Client: The target is the nucleoid-associated protein COY57_00490 from Bacteroidota: MFDKFLGKNLMGKMGEMQKQMEEMKQKLENISVIGEAENGKVKVVSNGNRMIRSITIDEDFKTSSSTSILQDAIILASNRALEQAERVEKSEMSHAAMGILPGLG

The starting binder is a nanobody, numbered sequentially along its chain: QVQLVESGGGLVQVGGSLRLSCVVSGSISGGYNTGWYRQAPGKRREMVADIISERFTDYAGSVKGRFTISRDNAKKTSYLQMNNVKPEDTGVYYCRLIDFREYWGQGTQVTVSS

In silico complex, binder last:
Amino acid sequence: MFDKFLGKNLMGKMGEMQKQMEEMKQKLENISVIGEAENGKVKVVSNGNRMIRSITIDEDFKTSSSTSILQDAIILASNRALEQAERVEKSEMSHAAMGILPGLG
Amino acid sequence: QVQLVESGGGLVQVGGSLRLSCVVSGSISGGYNTGWYRQAPGKRREMVADIISERFTDYAGSVKGRFTISRDNAKKTSYLQMNNVKPEDTGVYYCRLIDFREYWGQGTQVTVSS
Repeated sequence: MFDKFLGKNLMGKMGEMQKQMEEMKQKLENISVIGEAENGKVKVVSNGNRMIRSITIDEDFKTSSSTSILQDAIILASNRALEQAERVEKSEMSHAAMGILPGLG
Repeated sequence: QVQLVESGGGLVQVGGSLRLSCVVSGSISGGYNTGWYRQAPGKRREMVADIISERFTDYAGSVKGRFTISRDNAKKTSYLQMNNVKPEDTGVYYCRLIDFREYWGQGTQVTVSS
């Protein structure tokens, strides 16, 4: 059971925070970031929610490389893309927090 | 079938201004990362400015405060406003767009004289 007066204020702030988080997830879904390996011969695109959207491999690199070299390059490019997605998420969270955190106080 | 066409390059005097445009043709999804890169002869292509999200824009330190990137989604066009140009800004400027893939334009030459 929540205090009638205090519970309404807390529920309102939680509702606004949930709305901001949902809006941020929608924004991040449509943002594209890229990670590269092997001087751009392997490229991975992720969205802002860390979902991989594409992997592109230079054809000459593909045909001249062992499986393990290809796998390592894909992992490295993927992790670099995910790092960029994290940078974007932190930027979007910082902006959203300016509208929420003072009110949570 | 996405193509990027840069324009607006040319000769500009030290301290002057120039505006580059990049028009996107073809089908792209919404919410794309767009940017400008440059390459001087014998040097590596370097980032100049990127719009990563609606509210996240990144600039190379050497151009911060002098160059401004913007975009017009209705016109499918990005812009690089170059103010107070310096000789070291000379190079070929490439537009880049990231949607599901990375796309590059063919480049436009900028030459800063004197």

Consultant: All structures and binding outcomes here are computed predictions, with no affinity measurements behind them.

Client: The first variant changes the binder's Asp58 to Asn and Arg96 to Gly. Asp58 in CDR2 forms a salt bridge with target Arg87, and Arg96 in CDR3 grazes target Ile34. This would impair recognition. True?

Consultant: True, predicted recognition is greatly impaired, and the start remains our reference. No reliable pose emerges. Asn cannot keep the charge pairing and Gly may loosen CDR3, but their effects cannot be separated.

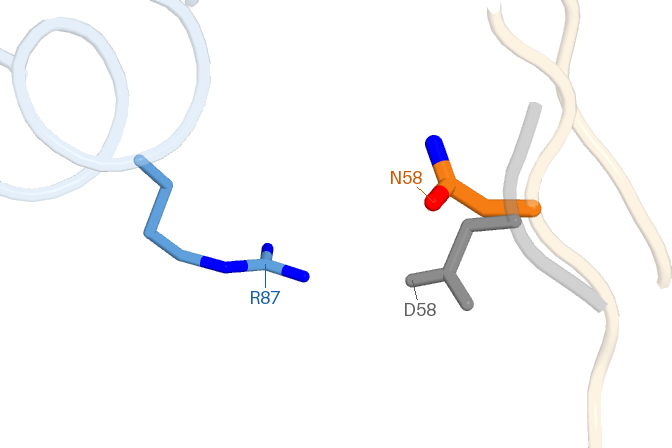
Asp58 to Asn is overlaid on the earlier pose near target Arg87, with the old side chain gray, the new one orange and target residues blue. In every panel, a dashed line is a polar contact in that particular model; only those that persist from model to model count as bonds in the text.

Client: Binder Arg55 in CDR2 rests on and hydrogen-bonds to target His95, close to the positive target Lys27. Briefly: Arg55 to Tyr and binding?

Consultant: Improves it, by prediction, and this becomes the reference. Tyr55 lies against target Glu92 and His95 and makes a backbone hydrogen bond to Glu92, which binder Ser53 and Glu54 also engage more. Removing repulsion from Lys27 probably helps the loop settle.

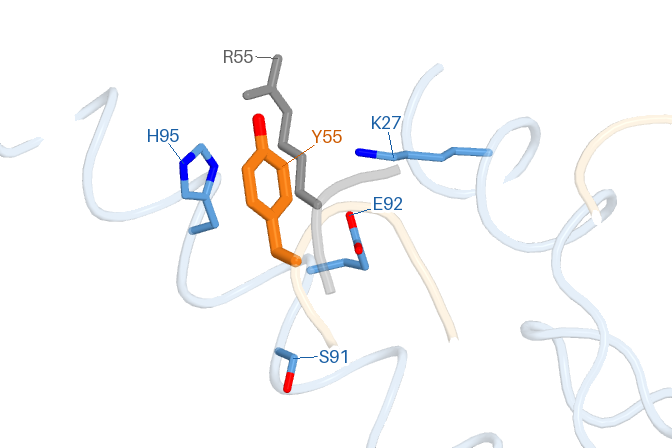
Arg55 to Tyr is shown with target Lys27, Ser91, Glu92 and His95.

Client: Binder Ile98 in CDR3 sits against target Ile34 and Val45. Does Ile98 to Gln make the binder stick better?

Consultant: No, predicted binding is worse, so the reference stands. Gln98 keeps Ile34 but loses Val45, and the binder's contacts from Gly31 to target Asn30 and Phe100 to target Arg53 disappear. A polar amide likely suits this hydrophobic strand surface poorly.

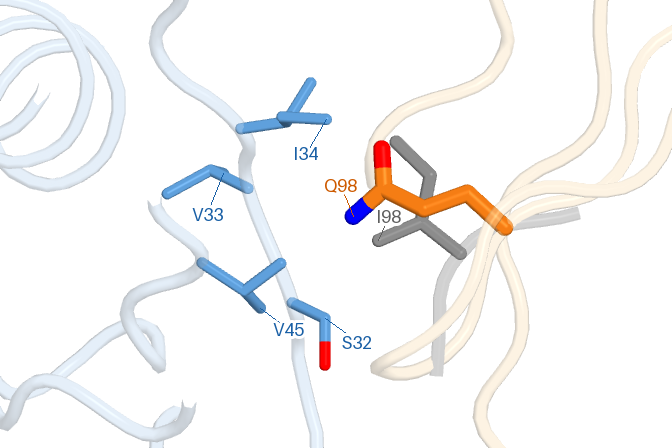
Ile98 to Gln is shown with target Ser32, Val33, Ile34 and Val45.

Client: Binder Tyr55 lies on target Glu92 and His95, and Ile98 on target Ile34 and Val45. Is binding diminished with Tyr55 to Glu plus Ile98 to Asp?

Consultant: Yes, sharply in the prediction, and neither is kept. The binder has no dependable pose. One acid would approach Glu92 and the other a hydrophobic patch, so either could be responsible.

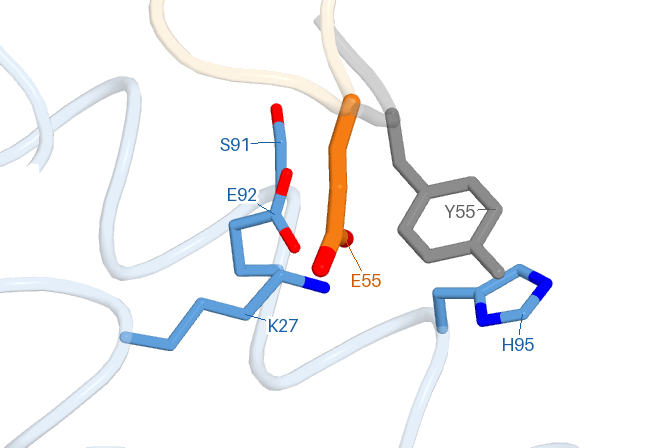
Tyr55 to Glu is overlaid on the earlier pose near target Lys27, Ser91, Glu92 and His95.

Client: Binder Asn33 in CDR1 hydrogen-bonds to the backbone of target Ser32. Phe100 in CDR3 leans on target Arg53 and bonds through its backbone to target Ser54. Indicate whether Asn33 to Ile with Phe100 to Gly raises, lowers or preserves binding.

Consultant: Lowers it greatly, as modelled, so both are dropped. The placement becomes uncertain. Ile has no side-chain group for hydrogen bonding, and Gly may make CDR3 too flexible, though neither is tested alone here.

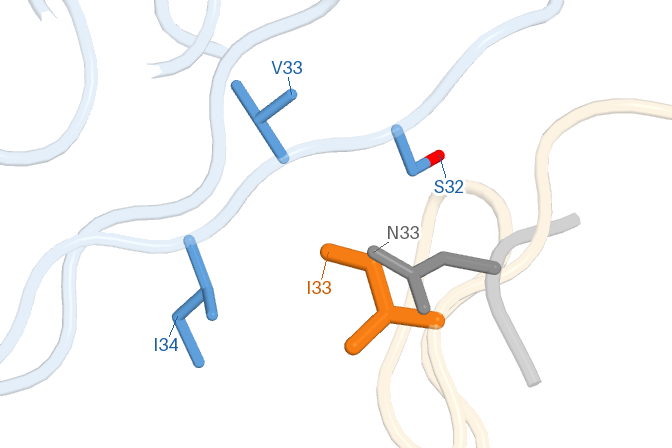
Asn33 to Ile is shown with target Ser32, Val33 and Ile34.

Client: Binder Gly31 in CDR1 shares a backbone hydrogen bond with target Asn30, while Ile98 covers target Ile34 and Val45. Tell me whether Gly31 to Phe with Ile98 to Thr affects binding.

Consultant: It seems to: predicted binding weakens, and the reference stays. Phe31 finds no lasting contact, whereas Thr98 still reaches both partners. The lost backbone bond or Thr's smaller hydrophobic surface could account for it.

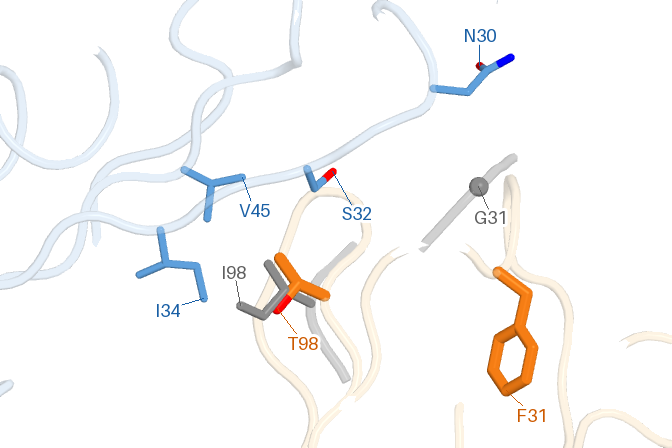
Gly31 to Phe and Ile98 to Thr are shown with target Asn30, Ser32, Ile34 and Val45.

Client: Binder Tyr55 touches target Glu92 and His95, with its backbone bonded to Glu92. Tyr55 to Ile would impair recognition. True?

Consultant: True, it is predicted to suffer, so Tyr stays. Ile55 touches both residues but loses the bond. Binder Glu54 also loses its own bond to Glu92 and its salt bridge with target Lys27, suggesting that the branched side chain shifts the loop.

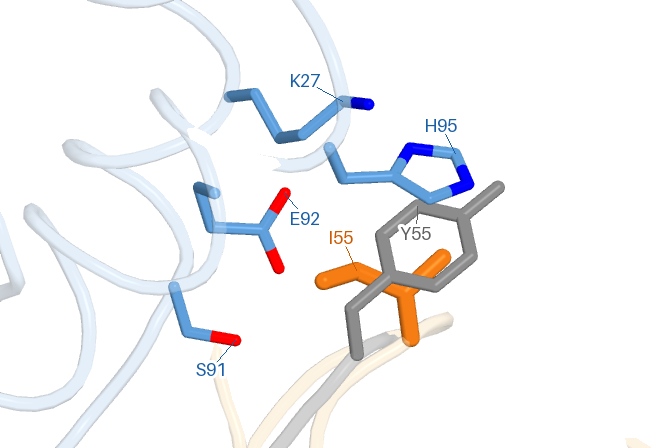
Tyr55 to Ile is shown with target Lys27, Ser91, Glu92 and His95.

Client: Binder Phe56 in CDR2 rests on target Arg87, Val88 and Ser91, while Arg101 in CDR3 has no consistent partner. Briefly: Phe56 to Tyr with Arg101 to Ile, and binding?

Consultant: Improves it in the prediction, and both enter the reference. Tyr56 keeps the same helix contacts, Ile101 brushes target Val45, Ser54 and Thr56, and binder Ser29 gains a hydrogen bond to target Arg53. The added hydroxyl or the removed charge may help, but neither can be credited alone.

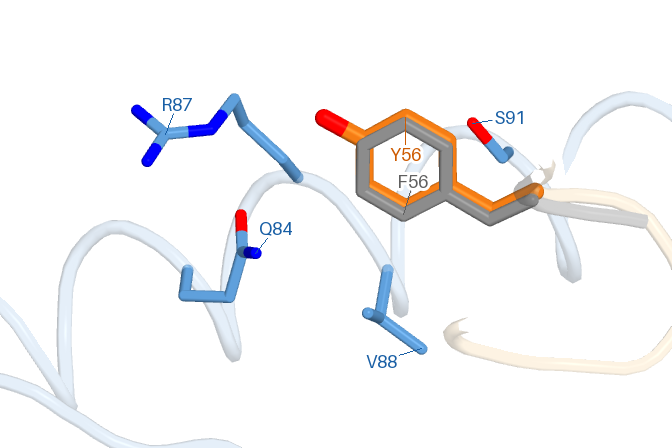
Phe56 to Tyr is shown with target Gln84, Arg87, Val88 and Ser91.

Client: In this reference, binder Gly31 has no persistent target contact. Does Gly31 to Thr make the binder stick better?

Consultant: No, predicted binding stays roughly where it was, and Gly is retained. Thr31 makes no regular contact either, which probably explains the tolerance.

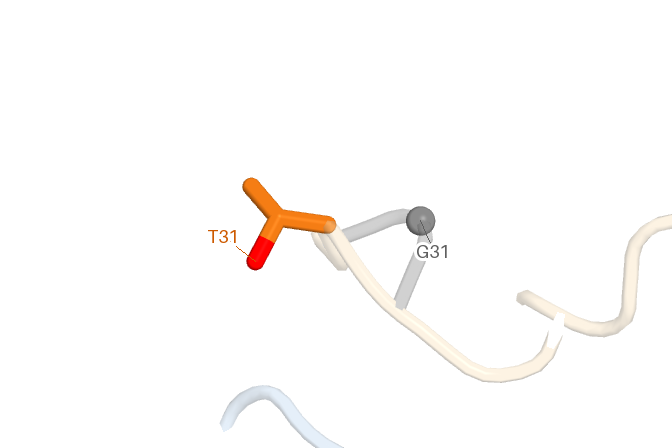
Gly31 to Thr is shown, with no target residue close enough to draw.

Client: Binder Tyr55 now hydrogen-bonds to target His95, besides its packing and its backbone bond to target Glu92. Is binding diminished in the Tyr55 to Asn variant?

Consultant: No, it is predicted to be about the same, and the reference is unchanged. Asn55 keeps the packing, bonds to Glu92 through both backbone and side chain, and adds a backbone bond to target Ser91. These may offset losing the ring, the His95 bond and binder Ser29's bond to target Arg53.

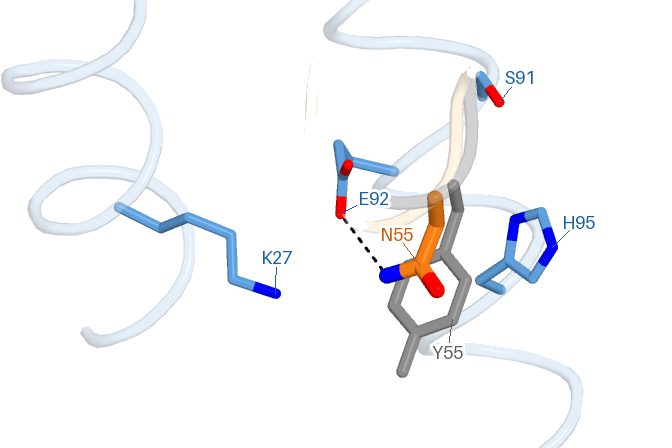
Tyr55 to Asn is shown with target Lys27, Ser91, Glu92 and His95.

Client: Binder Asn33 lies against target Ser32 and bonds to its backbone. Indicate whether Asn33 to Leu raises, lowers or preserves binding.

Consultant: Lowers it greatly, by prediction, so Asn stays. Leu33 only skims target Ser32, Val33 and Gln84, and new bonds elsewhere do not compensate. Leu is close to Asn in size, so the amide's hydrogen bond is probably what matters, consistent with the earlier Ile33 variant.

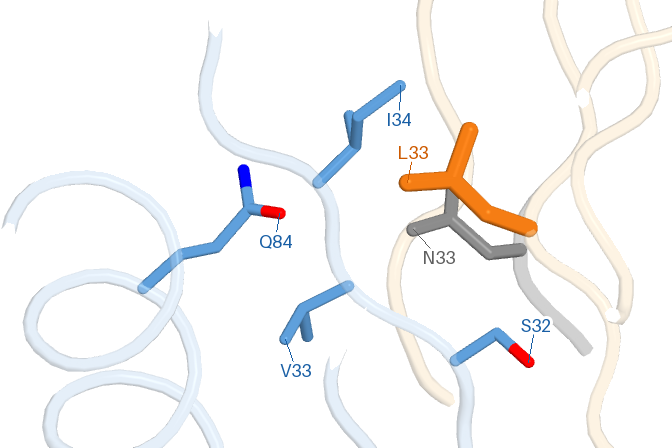
Asn33 to Leu is shown with target Ser32, Val33, Ile34 and Gln84.

Client: Binder Tyr55 packs and hydrogen-bonds at target Glu92 and His95. Tell me whether Tyr55 to Leu affects binding.

Consultant: It seems to: modelled binding weakens greatly, and Leu is set aside. It keeps the packing but neither hydrogen bond. Binder Ile52 loses target Val88, while Ser53 and Glu54 lose contacts with Glu92. As with Ile, hydrophobic bulk alone seems unable to seat CDR2.

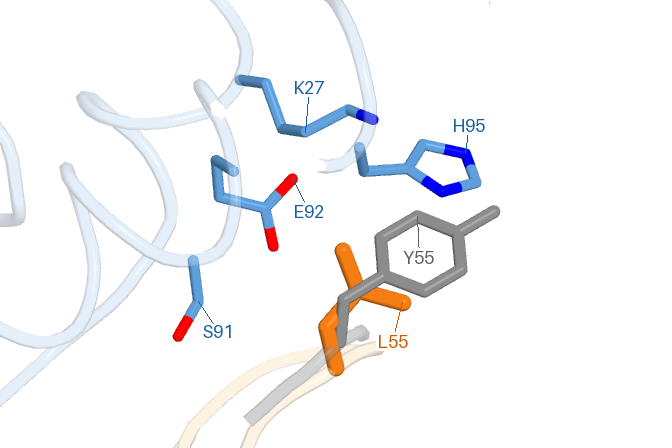
Tyr55 to Leu is shown with target Lys27, Ser91, Glu92 and His95.

Client: Binder Glu102 in CDR3 touches target Ile34 and forms a salt bridge with target Lys43, near the negative target Glu36. Tyr55 still holds target Glu92 and His95. Tyr55 to Ser with Glu102 to Val would impair recognition. True?

Consultant: True, predicted recognition is poorer, and neither is carried forward. Ser55 hydrogen-bonds much as Asn did, though it no longer packs against Glu92. Val102 touches Ile34 and Lys43 without the salt bridge. That lost pairing is a plausible cause, but Ser may contribute.

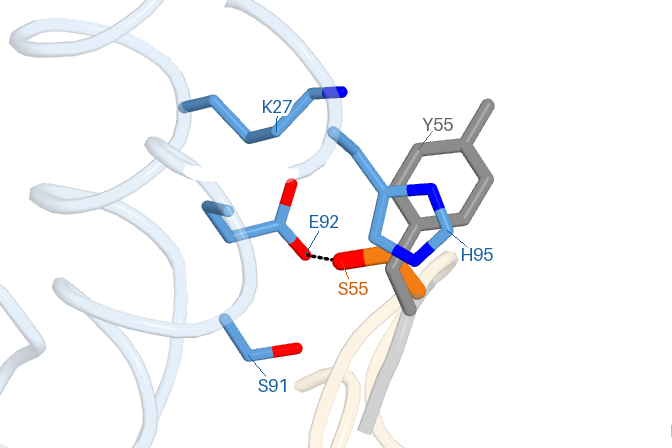
Tyr55 to Ser is shown with target Lys27, Ser91, Glu92 and His95.

Client: Binder Glu102 pairs with target Lys43 while sitting near target Glu36. Briefly: Glu102 to Asp and binding?

Consultant: Improves it, as computed, making this the reference. Asp102 keeps the salt bridge and the contact with target Ile34 but no longer crowds Glu36. Binder Arg96 now pairs with Glu36 and rests on Ile34, and binder Ile52 reaches target Gln84. The shorter acid likely keeps the attraction with less repulsion.

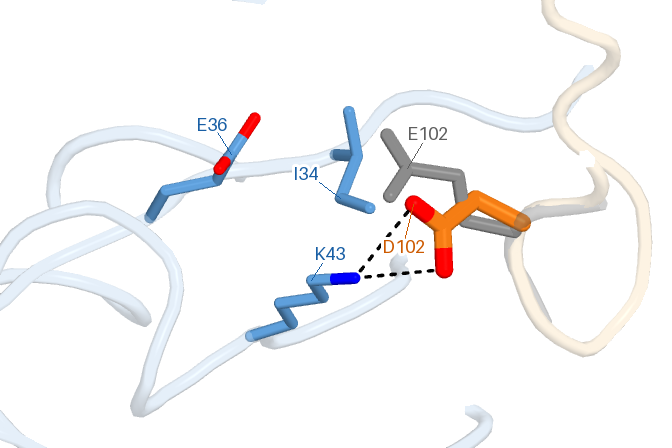
Glu102 to Asp is shown with target Ile34, Glu36 and Lys43.

Client: Binder Tyr56 covers target Arg87, Val88 and Ser91 and hydrogen-bonds to Arg87. Phe100 contacts target Arg53 and Ser54. Do Tyr56 to His and Phe100 to Ser together make the binder stick better?

Consultant: No, predicted binding is far worse, and the reference holds. His56 gains a hydrogen bond to Ser91 but loses Val88 and the bond to Arg87. Ser100 keeps only the backbone bond to Ser54. Reduced packing at either site could be the cause.

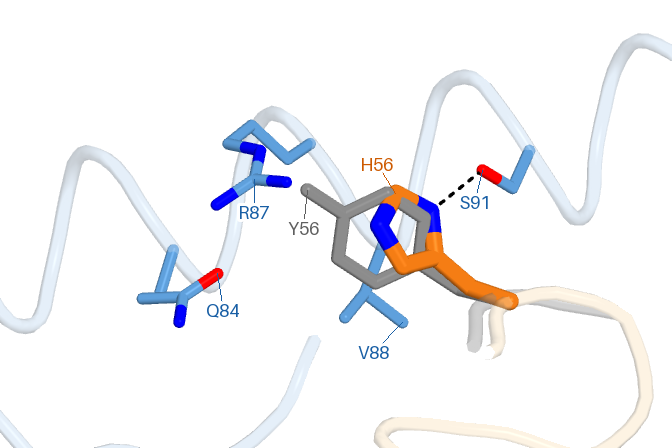
Tyr56 to His is shown with target Gln84, Arg87, Val88 and Ser91.

Client: Binder Phe100 leans on target Arg53, its backbone bonded to target Ser54. Is binding diminished in the Phe100 to Asp variant?

Consultant: No, it is predicted to stay about level, and Phe is retained. Asp100 keeps the backbone bond and loses the packing, with no salt bridge to Arg53. The ring appears dispensable, which points toward His56 in the previous variant without proving it.

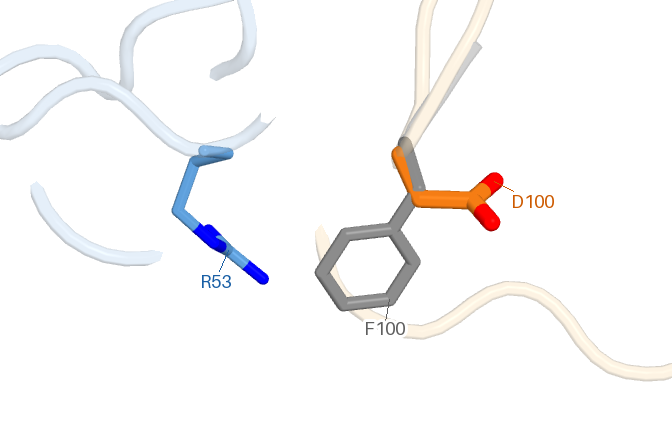
Phe100 to Asp is shown with target Arg53.

Client: Which design is best overall?

Consultant: The one carrying Arg55 to Tyr, Phe56 to Tyr, Arg101 to Ile and Glu102 to Asp. It is predicted to bind far better than the start, with a confidently modelled interface: QVQLVESGGGLVQVGGSLRLSCVVSGSISGGYNTGWYRQAPGKRREMVADIISEYYTDYAGSVKGRFTISRDNAKKTSYLQMNNVKPEDTGVYYCRLIDFIDYWGQGTQVTVSS

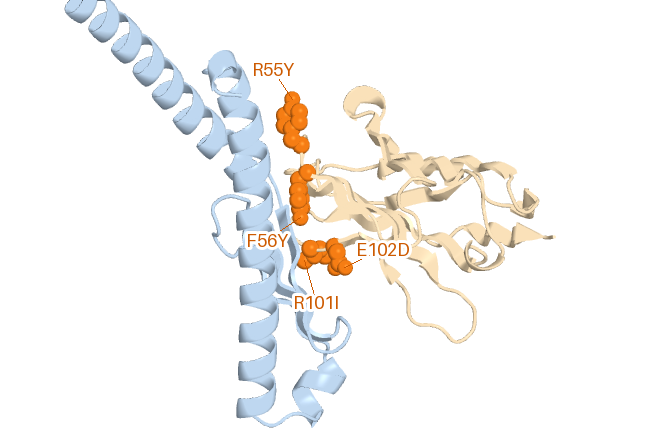
The final complex shows the target in pale blue, the binder in pale orange and side chains differing from the start as orange spheres.

Client: What does this target want from a binder?

Consultant: The predictions favor holding two surfaces. Along the target helix from Gln84 to His95, binder position 55 does best with Tyr or Asn, which preserve the backbone bond to target Glu92. Position 56 appears to suit a large aromatic ring over target Arg87, Val88 and Ser91.

On the target strands, they favor binder Asn33 bonding to the backbone of Ser32, hydrophobic Ile98 over Ile34 and Val45, and a short acid at 102 pairing with Lys43, alongside binder Arg96 pairing with Glu36. Binder position 31 tolerates Thr, and position 100 tolerates Asp with its backbone bond intact.

The predictions disfavor Leu at 33, Arg, Ile or Leu at 55, and Gln at 98. Gly in CDR3 and acids at 55 or 98 also warrant caution, although they appear only in paired replacements.